# Mutating a nanobody against a PqqD family protein

Target, a PqqD family protein from Bacteroidota: MKLRADLVLRTIGSDHMIVDPGQEMVDLSTVYTLNDTAAWLWEQLQGIDFTIASIVELLCQQYEVTEQQALADAETLIKDFEKQGLLEK

Starting nanobody, numbered sequentially along its chain: QVQLVESGGGSVQAGGSLRLSCVASGDIDDNYIMGWFRQAPGKEREGVAALTLRSRSTYYADSVKGRFTVSLDNAKNTVYLQMNSLKPEDTALYYCAAVELKGVVSFGERDFDYWGQGTQVTVSA

In silico complex, binder last:
Amino acid sequence: MKLRADLVLRTIGSDHMIVDPGQEMVDLSTVYTLNDTAAWLWEQLQGIDFTIASIVELLCQQYEVTEQQALADAETLIKDFEKQGLLEK
Amino acid sequence: QVQLVESGGGSVQAGGSLRLSCVASGDIDDNYIMGWFRQAPGKEREGVAALTLRSRSTYYADSVKGRFTVSLDNAKNTVYLQMNSLKPEDTALYYCAAVELKGVVSFGERDFDYWGQGTQVTVSA
Repeated sequence: MKLRADLVLRTIGSDHMIVDPGQEMVDLSTVYTLNDTAAWLWEQLQGIDFTIASIVELLCQQYEVTEQQALADAETLIKDFEKQGLLEK
Repeated sequence: QVQLVESGGGSVQAGGSLRLSCVASGDIDDNYIMGWFRQAPGKEREGVAALTLRSRSTYYADSVKGRFTVSLDNAKNTVYLQMNSLKPEDTALYYCAAVELKGVVSFGERDFDYWGQGTQVTVSA
């Protein structure tokens, strides 16, 4: 899996934002906000080919979580990224 | 559970102003995003403004930038939408909405879980 290379994560205050660079129309549905954990993972995963296991390893190294919790969080996050169109095809 | 109650709708002439209020209650904290949406007759519901509770950052649809301002009164758990320079095309049912940020959300209506009943705004020529 890869994150879309055309998306840029920006931090504004304590908010982490991605704006889809859609060329003709900007509306609020093209603005994404990420929590601290999702934003950190975005930065670690940008530009690389990754798997669910890659995310589990990163979460377990950075946070005080079990592998079971990290797996559940990773699966939920990837489902959300896919639903929102944030992954490359 | 989060409960949202809007008020402040009404009728005004073009060029007028209105202030909508949304009182939030229940299990809401600074991980939430509050939004204002509107639905004109025969149209799909569209996002108007959003506010992140943690940073108080605000976001606006292009059609309302410079005319509408969203703000938070944390002491009253109330989000406001100040609408200035109103136009007939601003006529709609206005909704307050909320969602908890659990990873990633967009500011689109389909990501918002909690909704008020709406308050009518009518702008006459």

All structures and outcomes here are computed predictions, and none has been tested by experiment.

## F107Y/G108L

Q: What does F107Y/G108L in CDR3 do to the starting design?

A: Predicted affinity is higher, making this mutant the current lead. Y107 still packs against target L28, V31 and T33, and gains a hydrogen bond to T33 while losing M17 and a backbone bond to V31. L108 rests on target S29, which glycine only grazed. The added hydroxyl and the added bulk could each help.

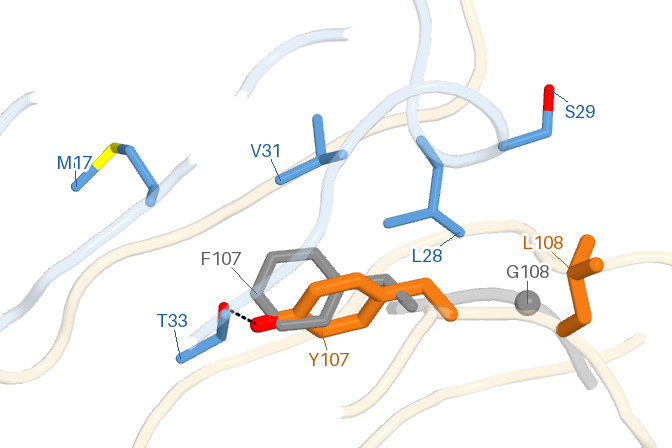
F107Y/G108L beside target M17, L28, S29, V31 and T33, with old side chains gray, new ones orange and target residues blue. Only one of the repeated predictions is pictured each time, with dashes for its possible hydrogen bonds; the description keeps to bonds found in a majority of the models.

## I33H/D111S

Q: How does I33H/D111S, in CDR1 and CDR3, compare with the current lead?

A: The modelled interaction gets much weaker, with no reliable pose, and both mutations are dropped. In the lead, binder I33 packs against target T33, while D111 forms a salt bridge with target K83 and a hydrogen bond with Q84. Serine cannot supply that charge, though histidine may also fit poorly.

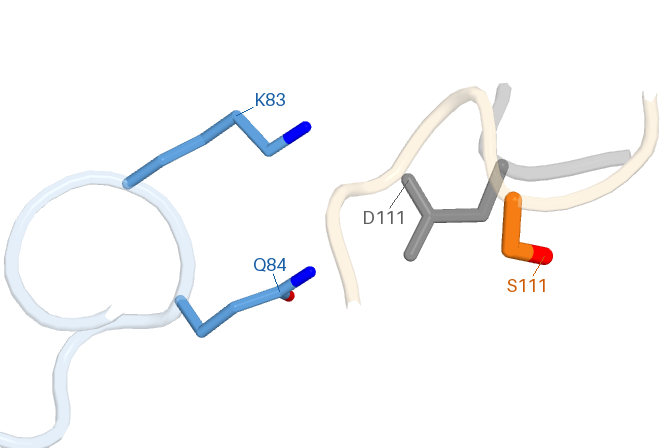
D111S near target K83 and Q84, overlaid on the earlier design's pose.

## T52H/S55N

Q: What follows from T52H/S55N in CDR2?

A: Predicted affinity is far lower, and the lead stays. The hydroxyls of binder T52 and S55 both hydrogen-bond to target D15. Larger polar groups may not fit around that carboxylate, but the mutant has no dependable pose to inspect.

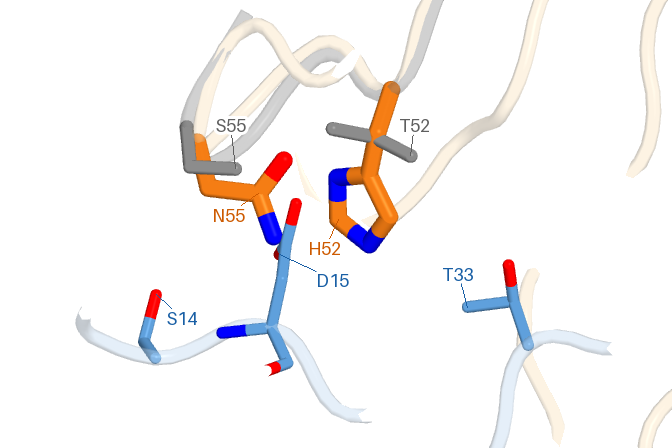
T52H/S55N near target S14, D15 and T33, overlaid on the earlier design's pose.

## K102T/G103W

Q: How does CDR3 respond to K102T/G103W?

A: The modelled interaction gets stronger, and both mutations carry forward. W103 keeps glycine's backbone bond to target N35, adds packing against T37, A38, D73, T76, L77 and D80, and hydrogen-bonds to T76. T102 makes a backbone hydrogen bond to N35, which lysine hardly reached. The broad indole covering this helical surface probably matters most, although it is not tested alone.

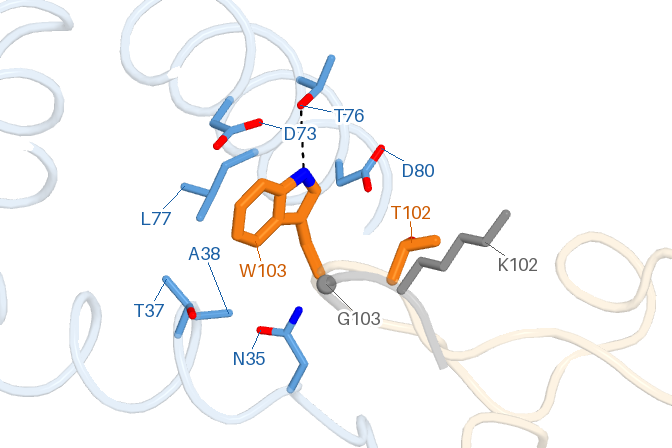
K102T/G103W with target N35, T37, A38, D73, T76, L77 and D80.

## W103P/R110T

Q: What happens with W103P/R110T in CDR3?

A: Predicted affinity is much lower, no credible pose emerges, and the lead is kept. Proline lacks both the indole that covers the target's helices and a backbone NH for hydrogen bonding. Binder R110, which bonds to target Q84, is also gone, so either loss may contribute.

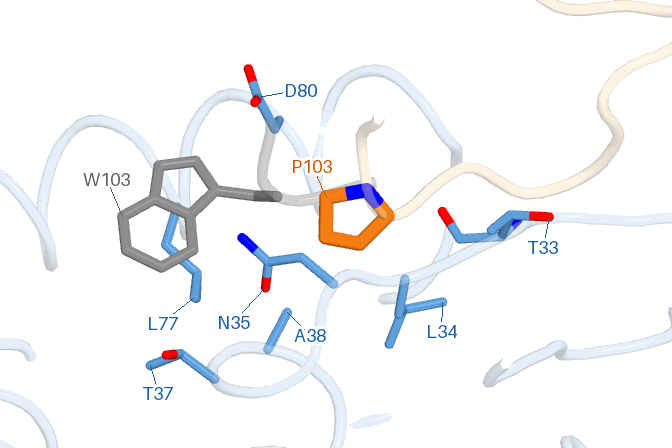
W103P overlaid on the earlier design's pose, near target T33, L34, N35, T37, A38, L77 and D80.

## I33F/D111A

Q: Where does I33F/D111A leave the design?

A: With a far weaker modelled interaction and no trustworthy pose, so the lead stands. Alanine cannot reproduce D111's bonds to target K83 and Q84, and phenylalanine may crowd target T33. As with I33H/D111S, the two effects cannot be separated.

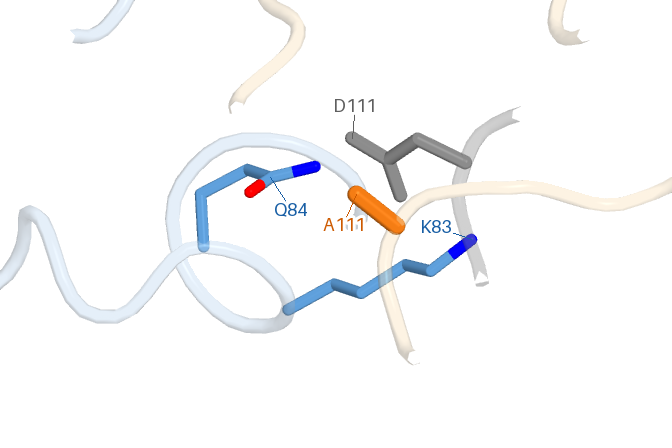
D111A beside target K83 and Q84.

## S55K/S106V

Q: What is the effect of S55K/S106V, in CDR2 and CDR3?

A: Predicted affinity is far lower, and neither mutation is kept. K55 trades serine's hydrogen bond to target D15 for contacts with S14 and a salt bridge with D36. V106 retains packing on target Y32 and adds Q84. However, binder I33, Y59 and Y60 lose contacts with target T33, V31 and L28, respectively, suggesting a shift in fit that the new contacts cannot offset.

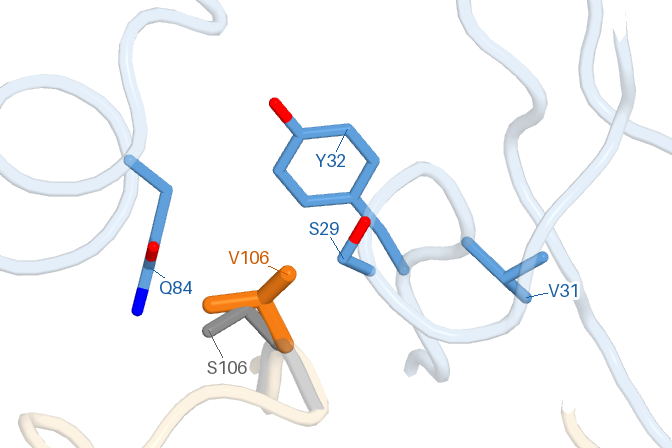
S106V among target S29, V31, Y32 and Q84.

## R54S/S106T

Q: How does R54S/S106T, in the same two loops, fare?

A: The modelled interaction gets weaker, leaving the lead in place. Binder R54 forms a salt bridge with target D36 and bonds to the S14 backbone, whereas serine makes no lasting contact. T106 still packs on target Y32, and binder Y59 gains a bond to D15. The same three contacts vanish as with S55K/S106V, so branching at 106 may add to the cost of losing arginine.

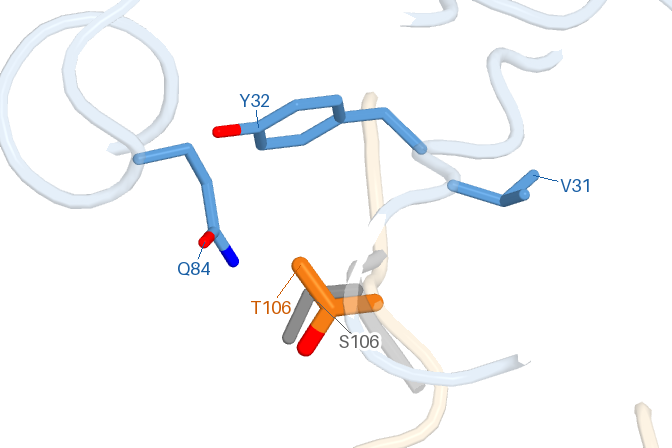
S106T beside target V31, Y32 and Q84.

## S57T/T102L

Q: What comes of S57T/T102L, in CDR2 and CDR3?

A: Predicted affinity is essentially unchanged, and the lead is retained. T57 preserves the hydroxyl and its bond to target D15. Position 102 bonds to target N35 through the backbone, which plausibly explains why leucine serves as well as threonine.

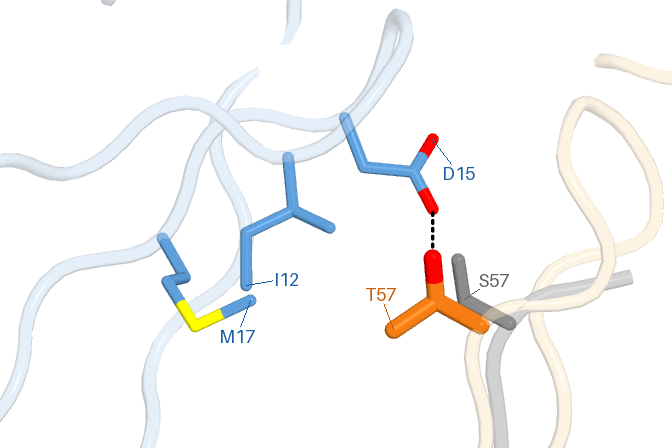
S57T near target I12, D15 and M17.

## T52L/Y59M

Q: What does T52L/Y59M in CDR2 change?

A: Predicted affinity is higher, and this mutant becomes the current lead. L52 packs against target D15 in place of threonine's hydrogen bond. M59 keeps tyrosine's contact with target L28 but loses M17 and V31, and binder Y60 loses its backbone bond to L28. These mostly reduced contacts do not explain the gain.

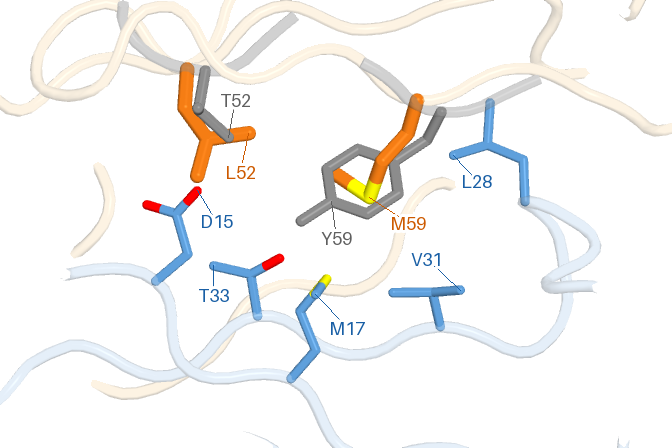
T52L/Y59M with target D15, M17, L28, V31 and T33.

## L101H/T102L

Q: How does L101H/T102L in CDR3 perform?

A: The modelled interaction gets weaker, so the lead holds. H101 touches target T33, L34 and N35 as leucine did, and L102 keeps the backbone bond to N35, but binder I33 and L52 lose their packing. Since T102L appeared harmless alongside S57T, the more polar histidine is the likelier cause.

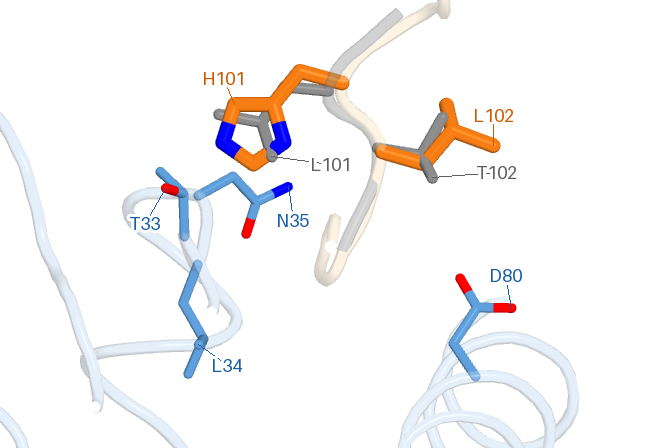
L101H/T102L beside target T33, L34, N35 and D80.

## R54M/V104E

Q: What results from R54M/V104E, in CDR2 and CDR3?

A: Much lower predicted affinity and no reliable pose, so the mutant is set aside. Binder V104 nestles among target Y32, L34, D80, F81, Q84 and L86. Glutamate would probably bury a charge in this largely hydrophobic patch, close to the acidic D80. Methionine also removes R54's salt bridge with target D36.

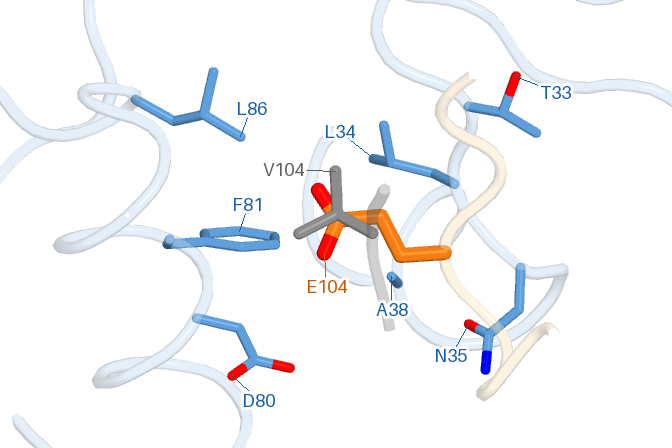
V104E overlaid on the earlier design's pose, near target T33, L34, N35, A38, D80, F81 and L86.

## L52F/R110Y

Q: How do the aromatic side chains of L52F/R110Y compare with the lead's?

A: Predicted affinity is lower, and the lead remains. F52 keeps packing on target D15 and reaches T33, but Y110 only brushes target K83, whose backbone arginine hydrogen-bonds to. Binder V104 loses target L86, while M59 and S106 gain contacts with target V31 and Q84. The losses may outweigh these additions.

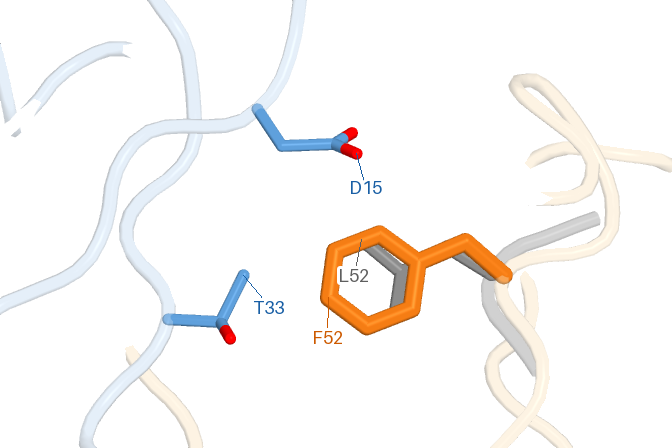
L52F beside target D15 and T33.

## S106Q/R110L

Q: What does S106Q/R110L do in CDR3?

A: The modelled interaction gets far weaker, and both mutations are discarded. Q106 still packs on target Y32, but L110 cannot replace arginine's bond to the K83 backbone and makes no stable contact. Binder I33 and L52 lose their packing as M59 and Y107 gain contacts with target V31, which suggests the loops settle differently.

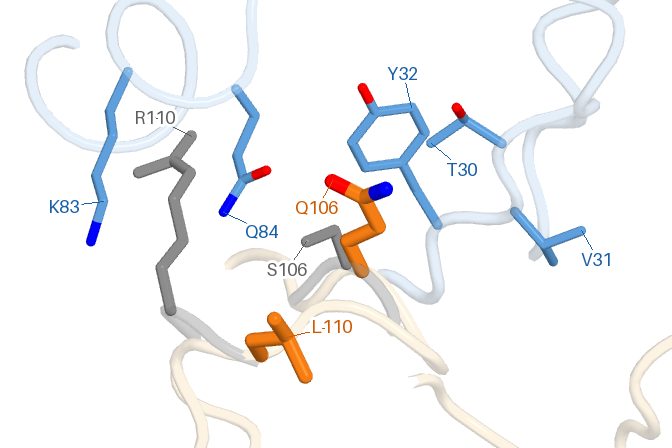
S106Q/R110L with target T30, V31, Y32, K83 and Q84.

## I33F/S106D

Q: How does I33F/S106D, in CDR1 and CDR3, turn out?

A: Predicted affinity is much lower, with no convincing pose, and the lead is unchanged. Phenylalanine adds bulk where isoleucine meets target T33, and aspartate brings charge where serine lies against target Y32. Both positions have changed only in mutants that score worse, so either could be responsible.

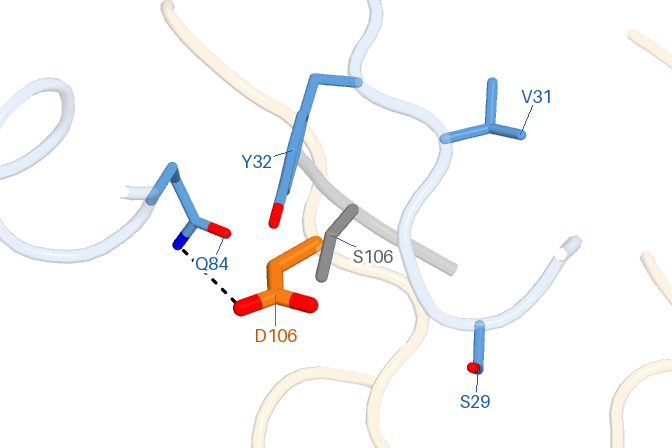
S106D near target S29, V31, Y32 and Q84.

## Y107L/D111L

Q: What happens when Y107L/D111L places two leucines in CDR3?

A: The modelled interaction gets much weaker, and the lead stays. L107 packs on target L28 and bonds to its backbone, but gives up tyrosine's contacts with V31 and T33. L111 merely skims target K83 and Q84, losing the salt bridge and hydrogen bond. Leucine seems unable to replace either the ring's reach or the carboxylate's charge.

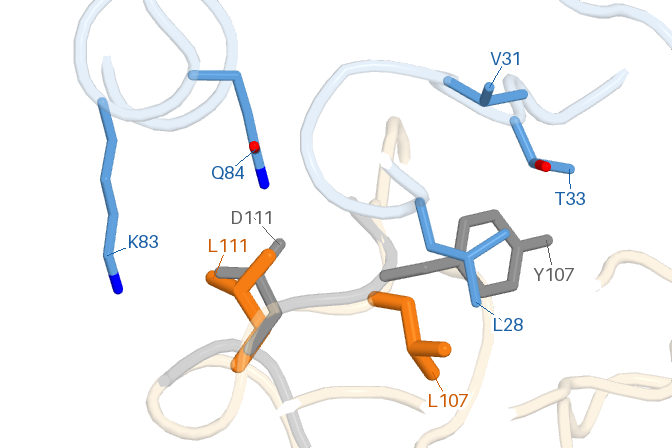
Y107L/D111L with target L28, V31, T33, K83 and Q84.

## R54D/W103H

Q: What is the outcome of R54D/W103H, in CDR2 and CDR3?

A: Far lower predicted affinity and no dependable pose, so neither mutation is adopted. Aspartate at 54 would likely repel target D36, which arginine attracts. Histidine offers a smaller, more polar ring than tryptophan for covering target A38, T76 and L77.

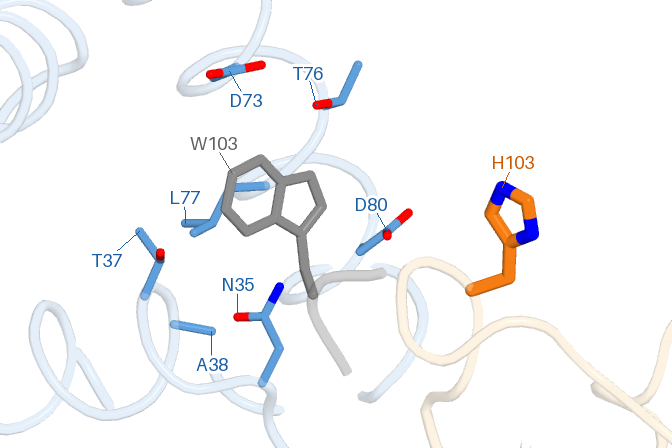
W103H overlaid on the earlier design's pose, near target N35, T37, A38, D73, T76, L77 and D80.

## The final design

The best design carries T52L/Y59M/K102T/G103W/F107Y/G108L. Its predicted affinity is far higher than the starting nanobody's, and its interface is modelled with confidence.

Final sequence: QVQLVESGGGSVQAGGSLRLSCVASGDIDDNYIMGWFRQAPGKEREGVAALLLRSRSTMYADSVKGRFTVSLDNAKNTVYLQMNSLKPEDTALYYCAAVELTWVVSYLERDFDYWGQGTQVTVSA

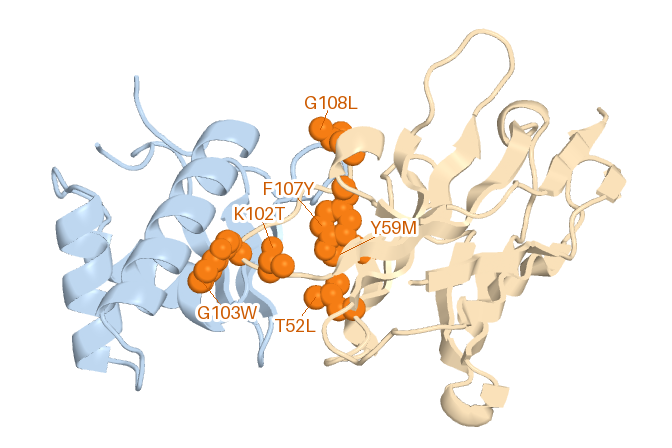
The whole final complex, with the target pale blue, the binder pale orange and side chains that differ from the start as orange spheres.

## What this target wants from a binder

Because mutations come in pairs, preferences at single positions are inferences. The predictions favor a CDR3 that makes backbone bonds to target T33 and N35, through binder residues 105 and 103, and packs closely around them. That means leucine at 101, tryptophan at 103 against the target's helices, valine at 104 in the hydrophobic patch, and tyrosine at 107 followed by leucine. Position 102 accepts threonine or leucine.

Around this core, the predictions favor polar partners: binder R54 for target D36, R110 and D111 for target K83 and Q84, and small hydroxyl side chains at 55 and 57 for target D15. Leucine at 52 with methionine at 59 is also preferred.

They argue against removing the binder's charges at 54, 110 or 111, adding charge at 104, shrinking W103 or Y107, enlarging S55 or S106, and placing rings at 33 or 52.